Target, the bacterial damage-inducible protein DinB: MTPSFDSWLAELDREAATTRRVLERVPGSRLGWKPHAKSMSLGQLGLHVATIPGAVARFLLKDGLDIDGVSLEQPAAQSASELLPAAVMRSIMLNHWYHHRGQLSVYLRLLEIPVPSIYGPSADENPFAS

Starting antibody Fv: VH: QVQLQESGPGLVKPSETLSLTCTVSGGSVSGSDLSWIRQPPGKGLEWIGYIIKGGDTSYNPSLKSRVTISVDTAKNQFSLNLNSVTAADTAVYYCARTTYKIDDDGYYVPDDVVWGQGTPVTVSS VL: DIVMTQSPLSLPVTPGEPASMSCRSSQSLQFFFAKIPLDWYLQKPGQSPQLLIYLVSNRASGVSDRFSGSGSGTNFTLKISRVEAEDVGVYYCMQDLNNTVTFGPGTKVDIK

Backbone model:
């Protein structure tokens, strides 16, 4: 089943709110910190996580997304979603975003900063407790 | 109470290495940010560099090629080496230690910030 | 490098009256939703610097509520609601964005 334009917007809104809670905990004084010499810095990863929602929004509001020279057209609001654009949205944009947000939570843990609840409790935050 | 004390020579010849040690008492160098700052006579503060919790160093870009900061956990000390000094390196040198805590809202904030008394260093022939 | 400037460089004050000083960064210190790493230090005559304000507006432990900080982006302000003789010294702003620290040149506060 291909998700609708409105279902993509609803997911983007929910996940952006969650992503904001993670980004709020990033210390600006540690943006150059790396967990390993070959890893992204906290600042590079934070920037990546912070800018994906804008890229998703631009894709939903434009005619397409260019990936490796392949132009992908975004359908009009009332038209059926294209199968290829839906696969790009799911894999390249949304799942990719959640993957890096998961990495960011590990960076927070390594800096001994409390990790927010994202899809369930963390060691620091239990959404099922009062 | 945490106290920091700088030690080292007060006079260094040009082209030599300035070596200073900061001794921490009443607290640990482990788990802390450890900084060196200097103040030339009659002038403002200049950050030299720090080693953050976890061991990563960051240095003032204008000094980076000449500076090394290191930690000796067993002695509860951290040190500054500044190579190839000139008269422009004449200053009071401060060490500083910062710990952090998580506030009620989950933010990473300073908890304890302590500076040493400073040690004057003159670079002269 | 982020250059920090302060105004005024010299601030004569009268005890009991308010005082205000500013700090400006050459680029925004804001990283999306993160707290702004802008601090204020006081160096009293003959003493080491001491932290007054962290993350723009938070008073350090033991600091009088006469001190308040504010600002965003590139412009920051430190205010003293009622100056006391013990407030004499040089006030430095300091930024620590992206693991590279710079201090402002300082505002020297003296009694008129």
């Amino acid at each position: 089943m291909t998700p609708s334009f409105d279902s993509w917007l609803a997911e983007l809104d929910r996940e952006a709110a969650t992503t904001r809670r993670v980004l709020e905990r990033v210390p600006g004084s540690r943006l150059g910190w790396k967990p390993h010499a070959k890893s992204m810095s906290l600042g590079q990863l934070g920037l990546h996580v912070a800018t994906i929602p804008g890229a998703v929004a631009r894709f939903l509001l434009k005619d397409g997304l260019d990936i490796d020279g392949v132009s992908l057209e975004q359908p009009a609001a009332q038209s059926a979603s294209e199968l290829l654009p839906a696969a790009v949205m799911r894999s390249i944009m949304l799942n990719h975003w959640y993957h890096h947000r998961g990495q960011l939570s590990v960076y927070l843990r390594l800096l001994e900063i409390p990790v927010p609840s994202i899809y369930g409790p963390s060691a620091d935050e239990n959404p099922f407790a009062s | 109470q945490v106290q920091l004390q700088e030690s080292g020579p007060g006079l260094v010849k040009p082209s030599e290495t300035l070596s200073l040690t900061c001794t921490v008492s009443g607290g640990s160098v482990s788990g802390s940010d450890l900084s060196w700052i200097r103040q030339p006579p009659g002038k403002g503060l200049e950050w030299i560099g720090y080693i953050i919790k976890g061991g990563d160093t960051s240095y003032n870009p204008s000094l980076k090629s000449r500076v090394t900061i290191s930690v000796d956990t067993a002695k509860n000390q951290f040190s500054l080496n500044l190579n190839s000094v000139t008269a422009a390196d004449t200053a009071v040198y401060y060490c500083a230690r910062t710990t952090y805590k998580i506030d009620d809202d989950g933010y990473y904030v300073p908890d304890d910030v302590v500076w040493g008394q400073g040690t004057p260093v003159t670079v002269s022939s | 490098d982020i250059v920090m400037t302060q105004s005024p460089l010299s601030l004569p004050v009268t005890p009991g009256e308010p005082a205000s000083m500013s700090c400006r960064s050459s680029q925004s210190l804001q990283f999306f939703f993160a707290k702004i790493p802008l601090d204020w230090y006081l160096q009293k005559p003959g003493q080491s610097p001491q932290l007054l304000i962290y993350l723009v507006s938070n008073r350090a432990s033991g600091v009088s509520d006469r001190f308040s900080g504010s600002g965003s982006g590139t412009n920051f302000t430190l205010k003293i609601s009622r100056v006391e003789a013990e407030d004499v010294g040089v006030y430095y702003c300091m930024q620590d964005l992206n693991n590279t620290v710079t201090f402002g040149p300082g505002t020297k506060v003296d009694i008129k």

The site centres on the target's loop from Val26 to Lys34, with the helical stretch Leu23 to Arg25, a helix face bearing Gly43, Gly46, Leu47 and Ala50, and the segment Leu110 to Pro114. Binder residues are always marked VH or VL and numbered sequentially along each chain; unmarked residues belong to the target. None of these binders has been made or tested, so every structure and binding effect is a prediction.

## Variant 1

Carrying VH G106W, the binder is predicted to hold the target about as well as the starting design does. In CDR-H3, VH Gly106 only grazes Arg25, Ile113 and Pro114, whereas tryptophan packs against Arg25, Pro114 and Asp124. There is evidently room for a large ring, but the extra contact brings no clear benefit. The starting design remains the current lead.

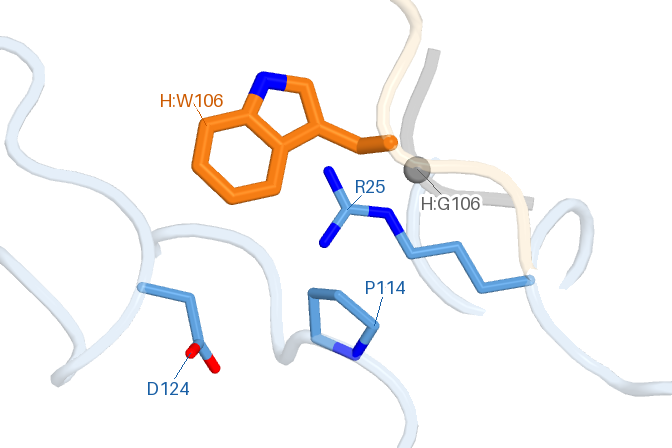
VH G106W beside Arg25, Pro114 and Asp124, with the old side chain gray, the new one orange and target residues blue. Only one of the repeated predictions is pictured each time, with dashes for its possible hydrogen bonds; the text counts only contacts that most of the models share.

## Variant 2

Introducing VH D33E, VH Y107N and VL A34I greatly lowers predicted affinity. In the lead, VH Asp33 (CDR-H1) forms a salt bridge with Arg30, VH Tyr107 (CDR-H3) packs on Glu24, and VL Ala34 (CDR-L1) skims the stretch from Leu23 to Gly28. The variant cannot be placed reliably, so its contacts offer no explanation.

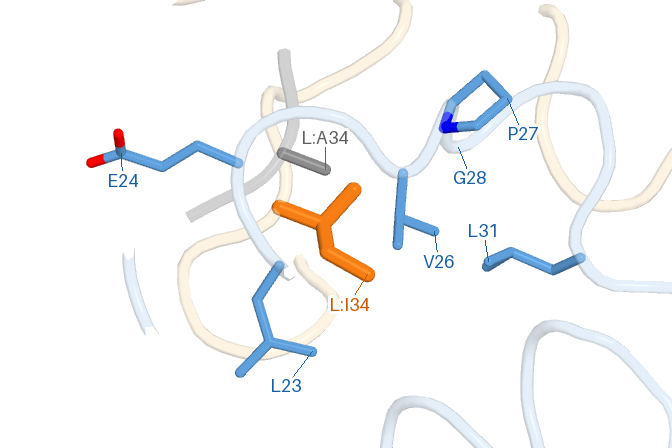
VL A34I with Leu23, Glu24, Val26, Pro27, Gly28 and Leu31.

## Variant 3

With VH I102V, VL F33R and VL K35R, the modelled grip is looser than before. In CDR-L1, VL Phe33 lies against Arg20, Leu23 and Glu24. Arginine loses Leu23 and brings a positive charge close to Arg20, a plausible source of repulsion. VH Val102 (CDR-H3) keeps the contact with Pro114, and VL Arg35, like the lysine, just brushes Gly28.

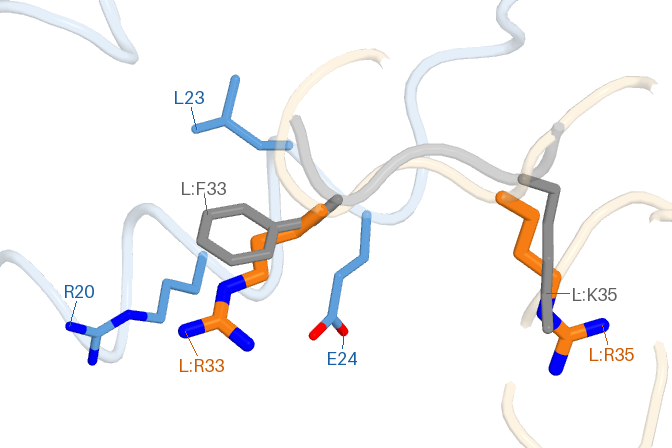
VL F33R and VL K35R with Arg20, Leu23 and Glu24.

## Variant 4

VL N99G yields a binder predicted to be tighter. In CDR-L3, VL Asn99 packs on Arg30 and Gly32 and hydrogen-bonds to the backbone of Leu31 and Gly32. Glycine trades all this for a backbone-to-backbone hydrogen bond with Ser29, perhaps because its flexibility lets the two loops fit together more comfortably.

The interface also shifts elsewhere. VH Ile102 gains packing on Arg25, and VH Gly106 a backbone hydrogen bond to it. VH Lys53 exchanges its salt bridge with Glu112 for a bond to that residue's backbone, while VL Phe31 loses Val26 and Gly46. This variant becomes the current lead.

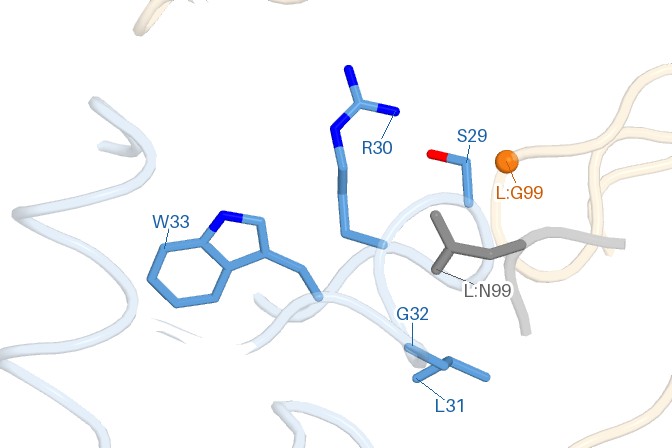
VL N99G with the target loop from Ser29 to Trp33.

## Variant 5

The computed effect of VH G54N, VH Y107E and VL A34S is a large drop in binding. In the lead, VH Gly54 (CDR-H2) sits at the edge of Glu112, and VL Ala34 grazes Val26 and Gly28. Replacing VH Tyr107 with glutamate could set an acid against Glu24, but without a dependable model of the complex this is conjecture.

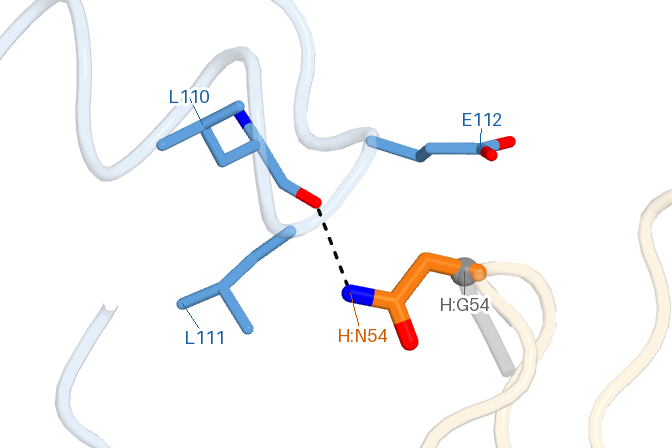
VH G54N with Leu110, Leu111 and Glu112.

## Variant 6

VH K53P, VH Y108W and VL F32L render the binder far more potent in the prediction. In CDR-H2, VH Pro53 packs on Glu112 without the lysine's hydrogen bond, and neighbouring VH Gly54 now bonds to Glu112 through its backbone. Proline may hold the loop in a suitable shape.

In CDR-H3, VH Trp108 keeps the tyrosine's contacts with Pro27 and Ile113, leaves Arg25 and Pro114, and reaches Arg30; a broad indole suits both nonpolar side chains and arginine. In CDR-L1, VL Leu32 only brushes Leu47, on which the phenylalanine packs. The credit cannot be divided, and all three substitutions pass into the new lead.

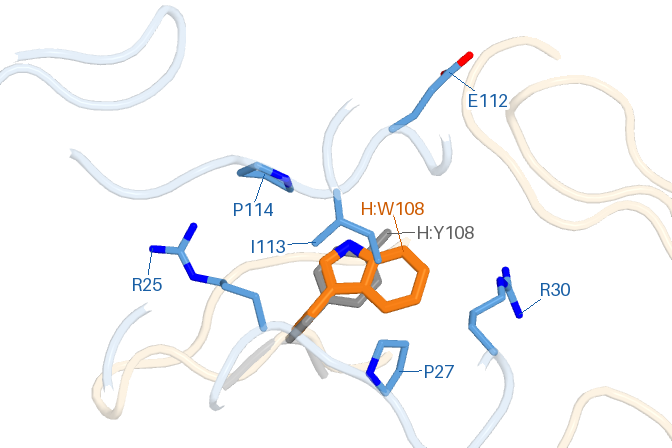
VH Y108W with Arg25, Pro27, Arg30, Glu112, Ile113 and Pro114.

## Variant 7

Carrying VH D33N, VH D56N and VL F33L, the binder forms a much weaker predicted interaction than the current lead. Neutral VH Asn33 loses the salt bridge to Arg30, and VH Trp108 also loses contact with that arginine. VH Asn56 (CDR-H2) still packs on Trp33 but lacks the aspartate's hydrogen bond. VL Phe33, which in this lead lies against Leu23, Val26, Gly46 and Ala50, gives way to a leucine that packs only on Arg20. Any of these losses could contribute.

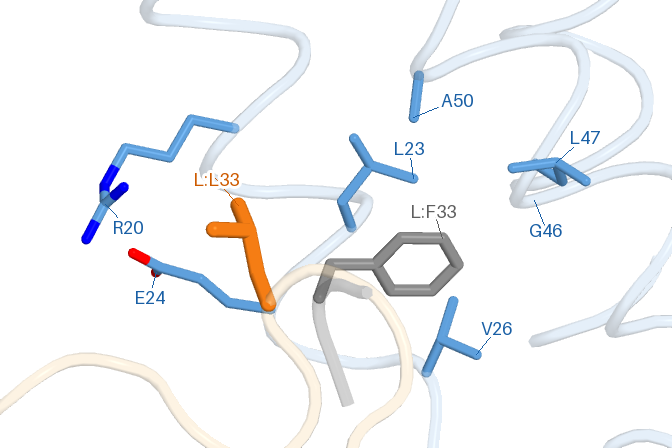
VL F33L with Arg20, Leu23, Glu24, Val26, Gly46, Leu47 and Ala50.

## Variant 8

Introducing VH D33G, VH Y50W and VL F33W sharply reduces expected affinity. Glycine removes the acid that pairs with Arg30. One tryptophan enlarges VH Tyr50 (CDR-H2), which skims Ser29 and Arg30, and the other enlarges the ring at the Leu23 patch. Lost charge pairing and crowding are both possible, but the binder's placement is too uncertain to tell.

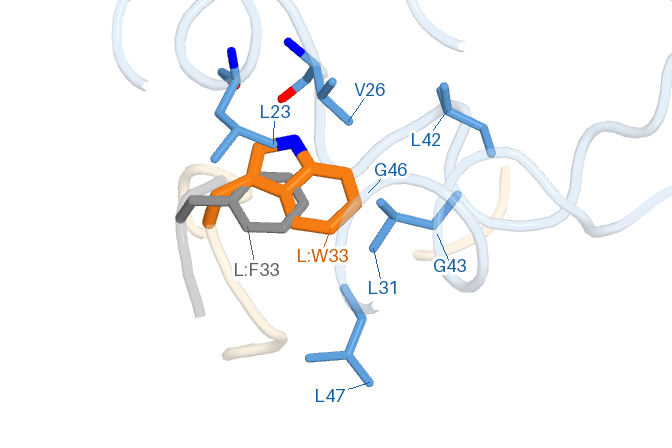
VL F33W, laid onto the earlier design's pose, with Leu23, Val26, Leu31, Leu42, Gly43, Gly46 and Leu47.

## Variant 9

With VH I102A, VH Y107F and VL F33L, the predicted grip is looser than the lead's. VH Ala102 keeps Pro114 but no longer reaches Arg25, while VH Phe107 packs on Glu24 as the tyrosine does. VL Leu33 lies against Arg20, Leu23 and Glu24, giving up Val26, Gly46 and Ala50. CDR-H2 also loses contacts with Glu112. The smaller side chains probably fill their sites less well.

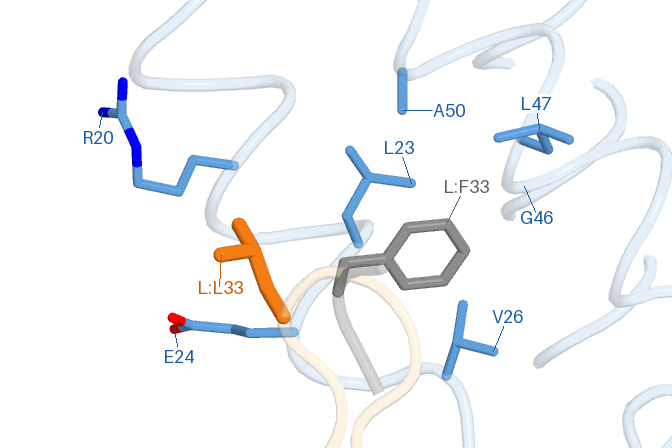
VL F33L with Arg20, Leu23, Glu24, Val26, Gly46, Leu47 and Ala50.

## Variant 10

VH I52L, VH G106S and VL L97F yield a looser binder in the model. VH Leu52 (CDR-H2) preserves packing on Arg30, VH Ser106 adds a second hydrogen bond to Arg25, and VL Phe97 (CDR-L3) rests on Leu31 instead of Gly28. These local changes do not obviously explain the decline, though the lost bond from VH Gly54 to Glu112 may matter.

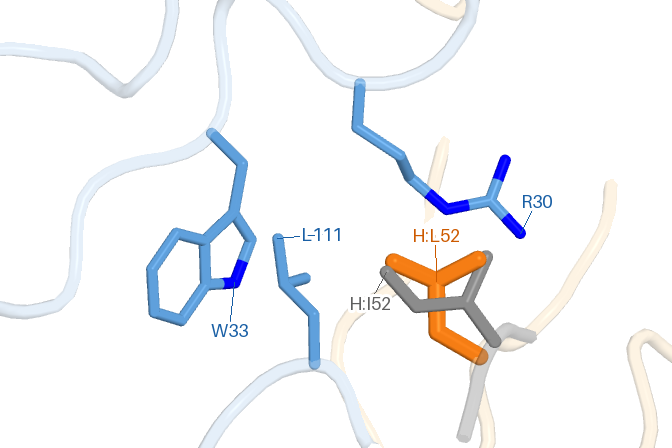
VH I52L with Arg30, Trp33 and Leu111.

## Variant 11

VL P37T has no clear effect on predicted binding. This CDR-L1 position packs on Gly28 as either proline or threonine, although VL Leu97 loses its own contact there. The proline ring seems dispensable, but the lead keeps it.

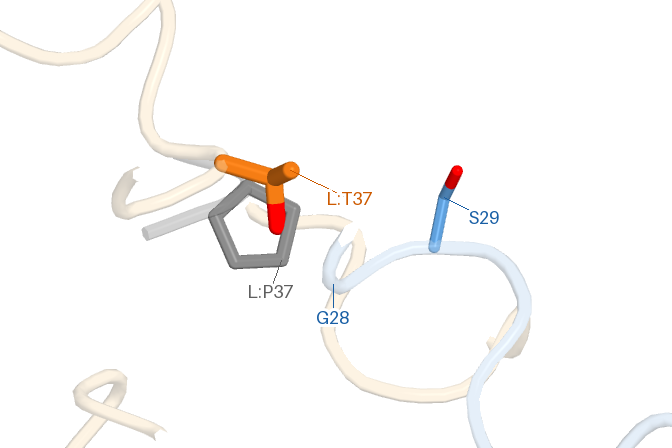
VL P37T with Gly28 and Ser29.

## Variant 12

VH D56N, VH Y107F and VL G99N render the binder much less potent by prediction. VH Asn56 again lacks the hydrogen bond to Trp33, VH Phe107 stays on Glu24, and VH Gly54 loses its bond to Glu112. VL Asn99 retains the Ser29 backbone bond and recovers contacts with Arg30, Leu31 and Gly32. Asparagine can therefore make that backbone bond too, so the bond alone is unlikely to explain glycine's advantage in variant 4.

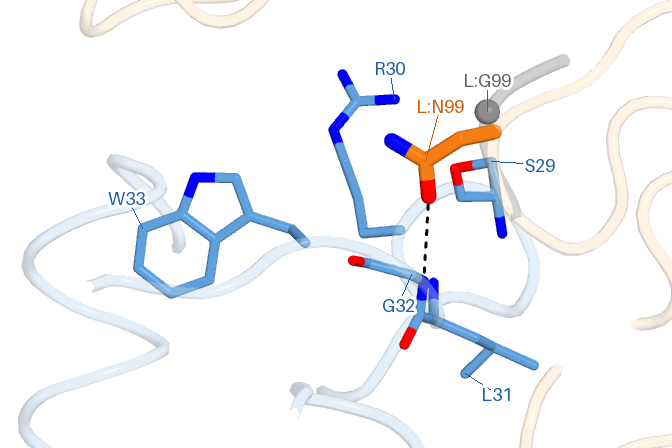
VL G99N with the target loop from Ser29 to Trp33.

## Variant 13

Carrying VH Y100Q, the binder is expected to bind more weakly than the current lead. VH Tyr100 only grazes Arg30, and glutamine makes no lasting contact. So small a change hardly explains the outcome; the ring may instead support the shape of CDR-H3.

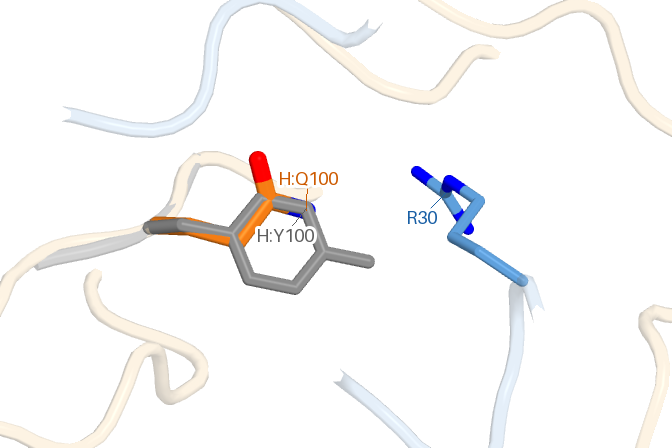
VH Y100Q with Arg30.

## Variant 14

Introducing VH G54Y, VH I102T and VL G99S lowers computed affinity substantially. VH Tyr54 packs on and hydrogen-bonds to Glu112, but the glycine's backbone bond and the packing of VH Pro53 disappear. VH Thr102 keeps Pro114 and loses Arg25. VL Ser99 adds a second bond to Ser29. The new bonds apparently cannot offset the lost packing, or possible strain from replacing two loop glycines.

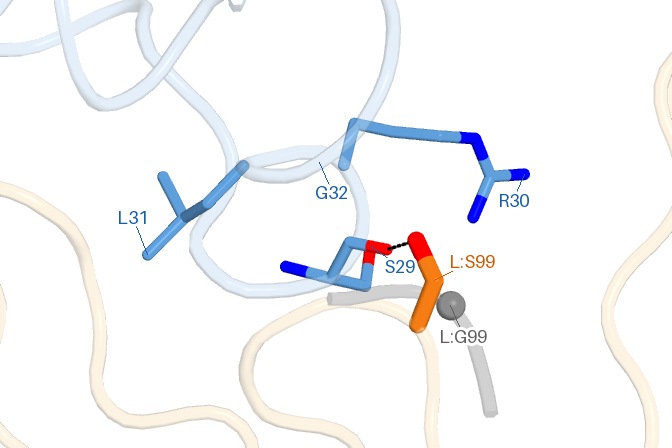
VL G99S with Ser29, Arg30, Leu31 and Gly32.

## Variant 15

With VH D105P, VH G106A and VL P37V, the modelled grip is far looser than the lead's. VH Pro105 loses the aspartate's faint contact with Glu24, VH Ala106 loses the backbone bond to Arg25, and VL Val37 leaves Gly28. VH Ile102 also comes off Arg25, and VH Gly54 loses its bond to Glu112. Two adjacent, more restrictive residues may reshape CDR-H3.

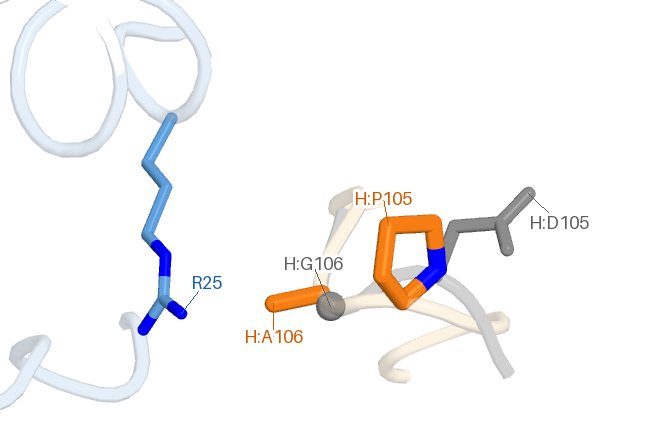
VH G106A and VH D105P with Arg25, the old binder laid onto the new pose.

## What the predictions favor

The best design is variant 6, which carries VH K53P, VH Y108W, VL F32L and VL N99G. Its interface is modelled with confidence, and it is predicted to bind far better than the starting Fv.

Final sequence: VH: QVQLQESGPGLVKPSETLSLTCTVSGGSVSGSDLSWIRQPPGKGLEWIGYIIPGGDTSYNPSLKSRVTISVDTAKNQFSLNLNSVTAADTAVYYCARTTYKIDDDGYWVPDDVVWGQGTPVTVSS VL: DIVMTQSPLSLPVTPGEPASMSCRSSQSLQFLFAKIPLDWYLQKPGQSPQLLIYLVSNRASGVSDRFSGSGSGTNFTLKISRVEAEDVGVYYCMQDLNGTVTFGPGTKVDIK

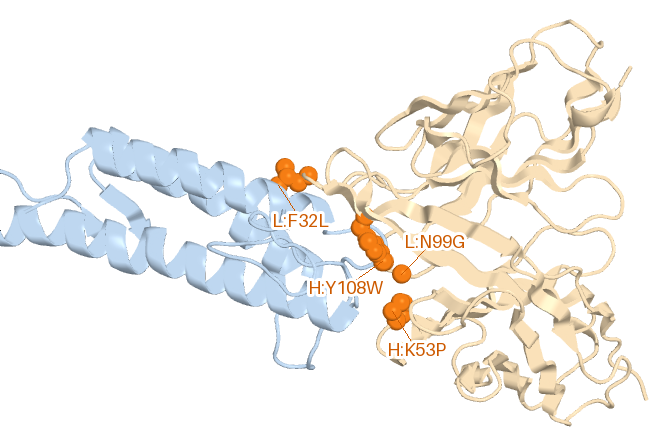
The final complex, with the target pale blue, the binder pale orange and side chains that differ from the start as orange spheres.

Around Arg30, the predictions favor aspartate at VH 33, with VH Ile52 and VH Trp108 packing alongside and VH Tyr100 retained. Trp33 is served by VH Asp56, and Glu112 by the VH Pro53 and Gly54 pair. In CDR-H3, VH Ile102 spans Arg25 and Pro114, while VH Tyr107 covers Glu24.

On the VL side, Phe31 meets the target's Leu31 and Gly43, and VL Phe33 covers the nonpolar patch around Leu23 and Ala50. CDR-L3 follows the target's backbone from Gly28 to Gly32 through VL Asn98 and VL Gly99, the latter being the only gain isolated to one substitution. VH 106 and VL 37 each accept at least one alternative without benefit.

The changes to avoid are losing either VH aspartate at 33 or 56, shrinking VH Ile102, replacing the glycines at VH 54 or VL 99, and exchanging VL Phe33, particularly for a positive charge near Arg20. These warnings rest mostly on combined substitutions, so each individual cost is uncertain. Throughout, added contacts alone are a poor guide to predicted affinity.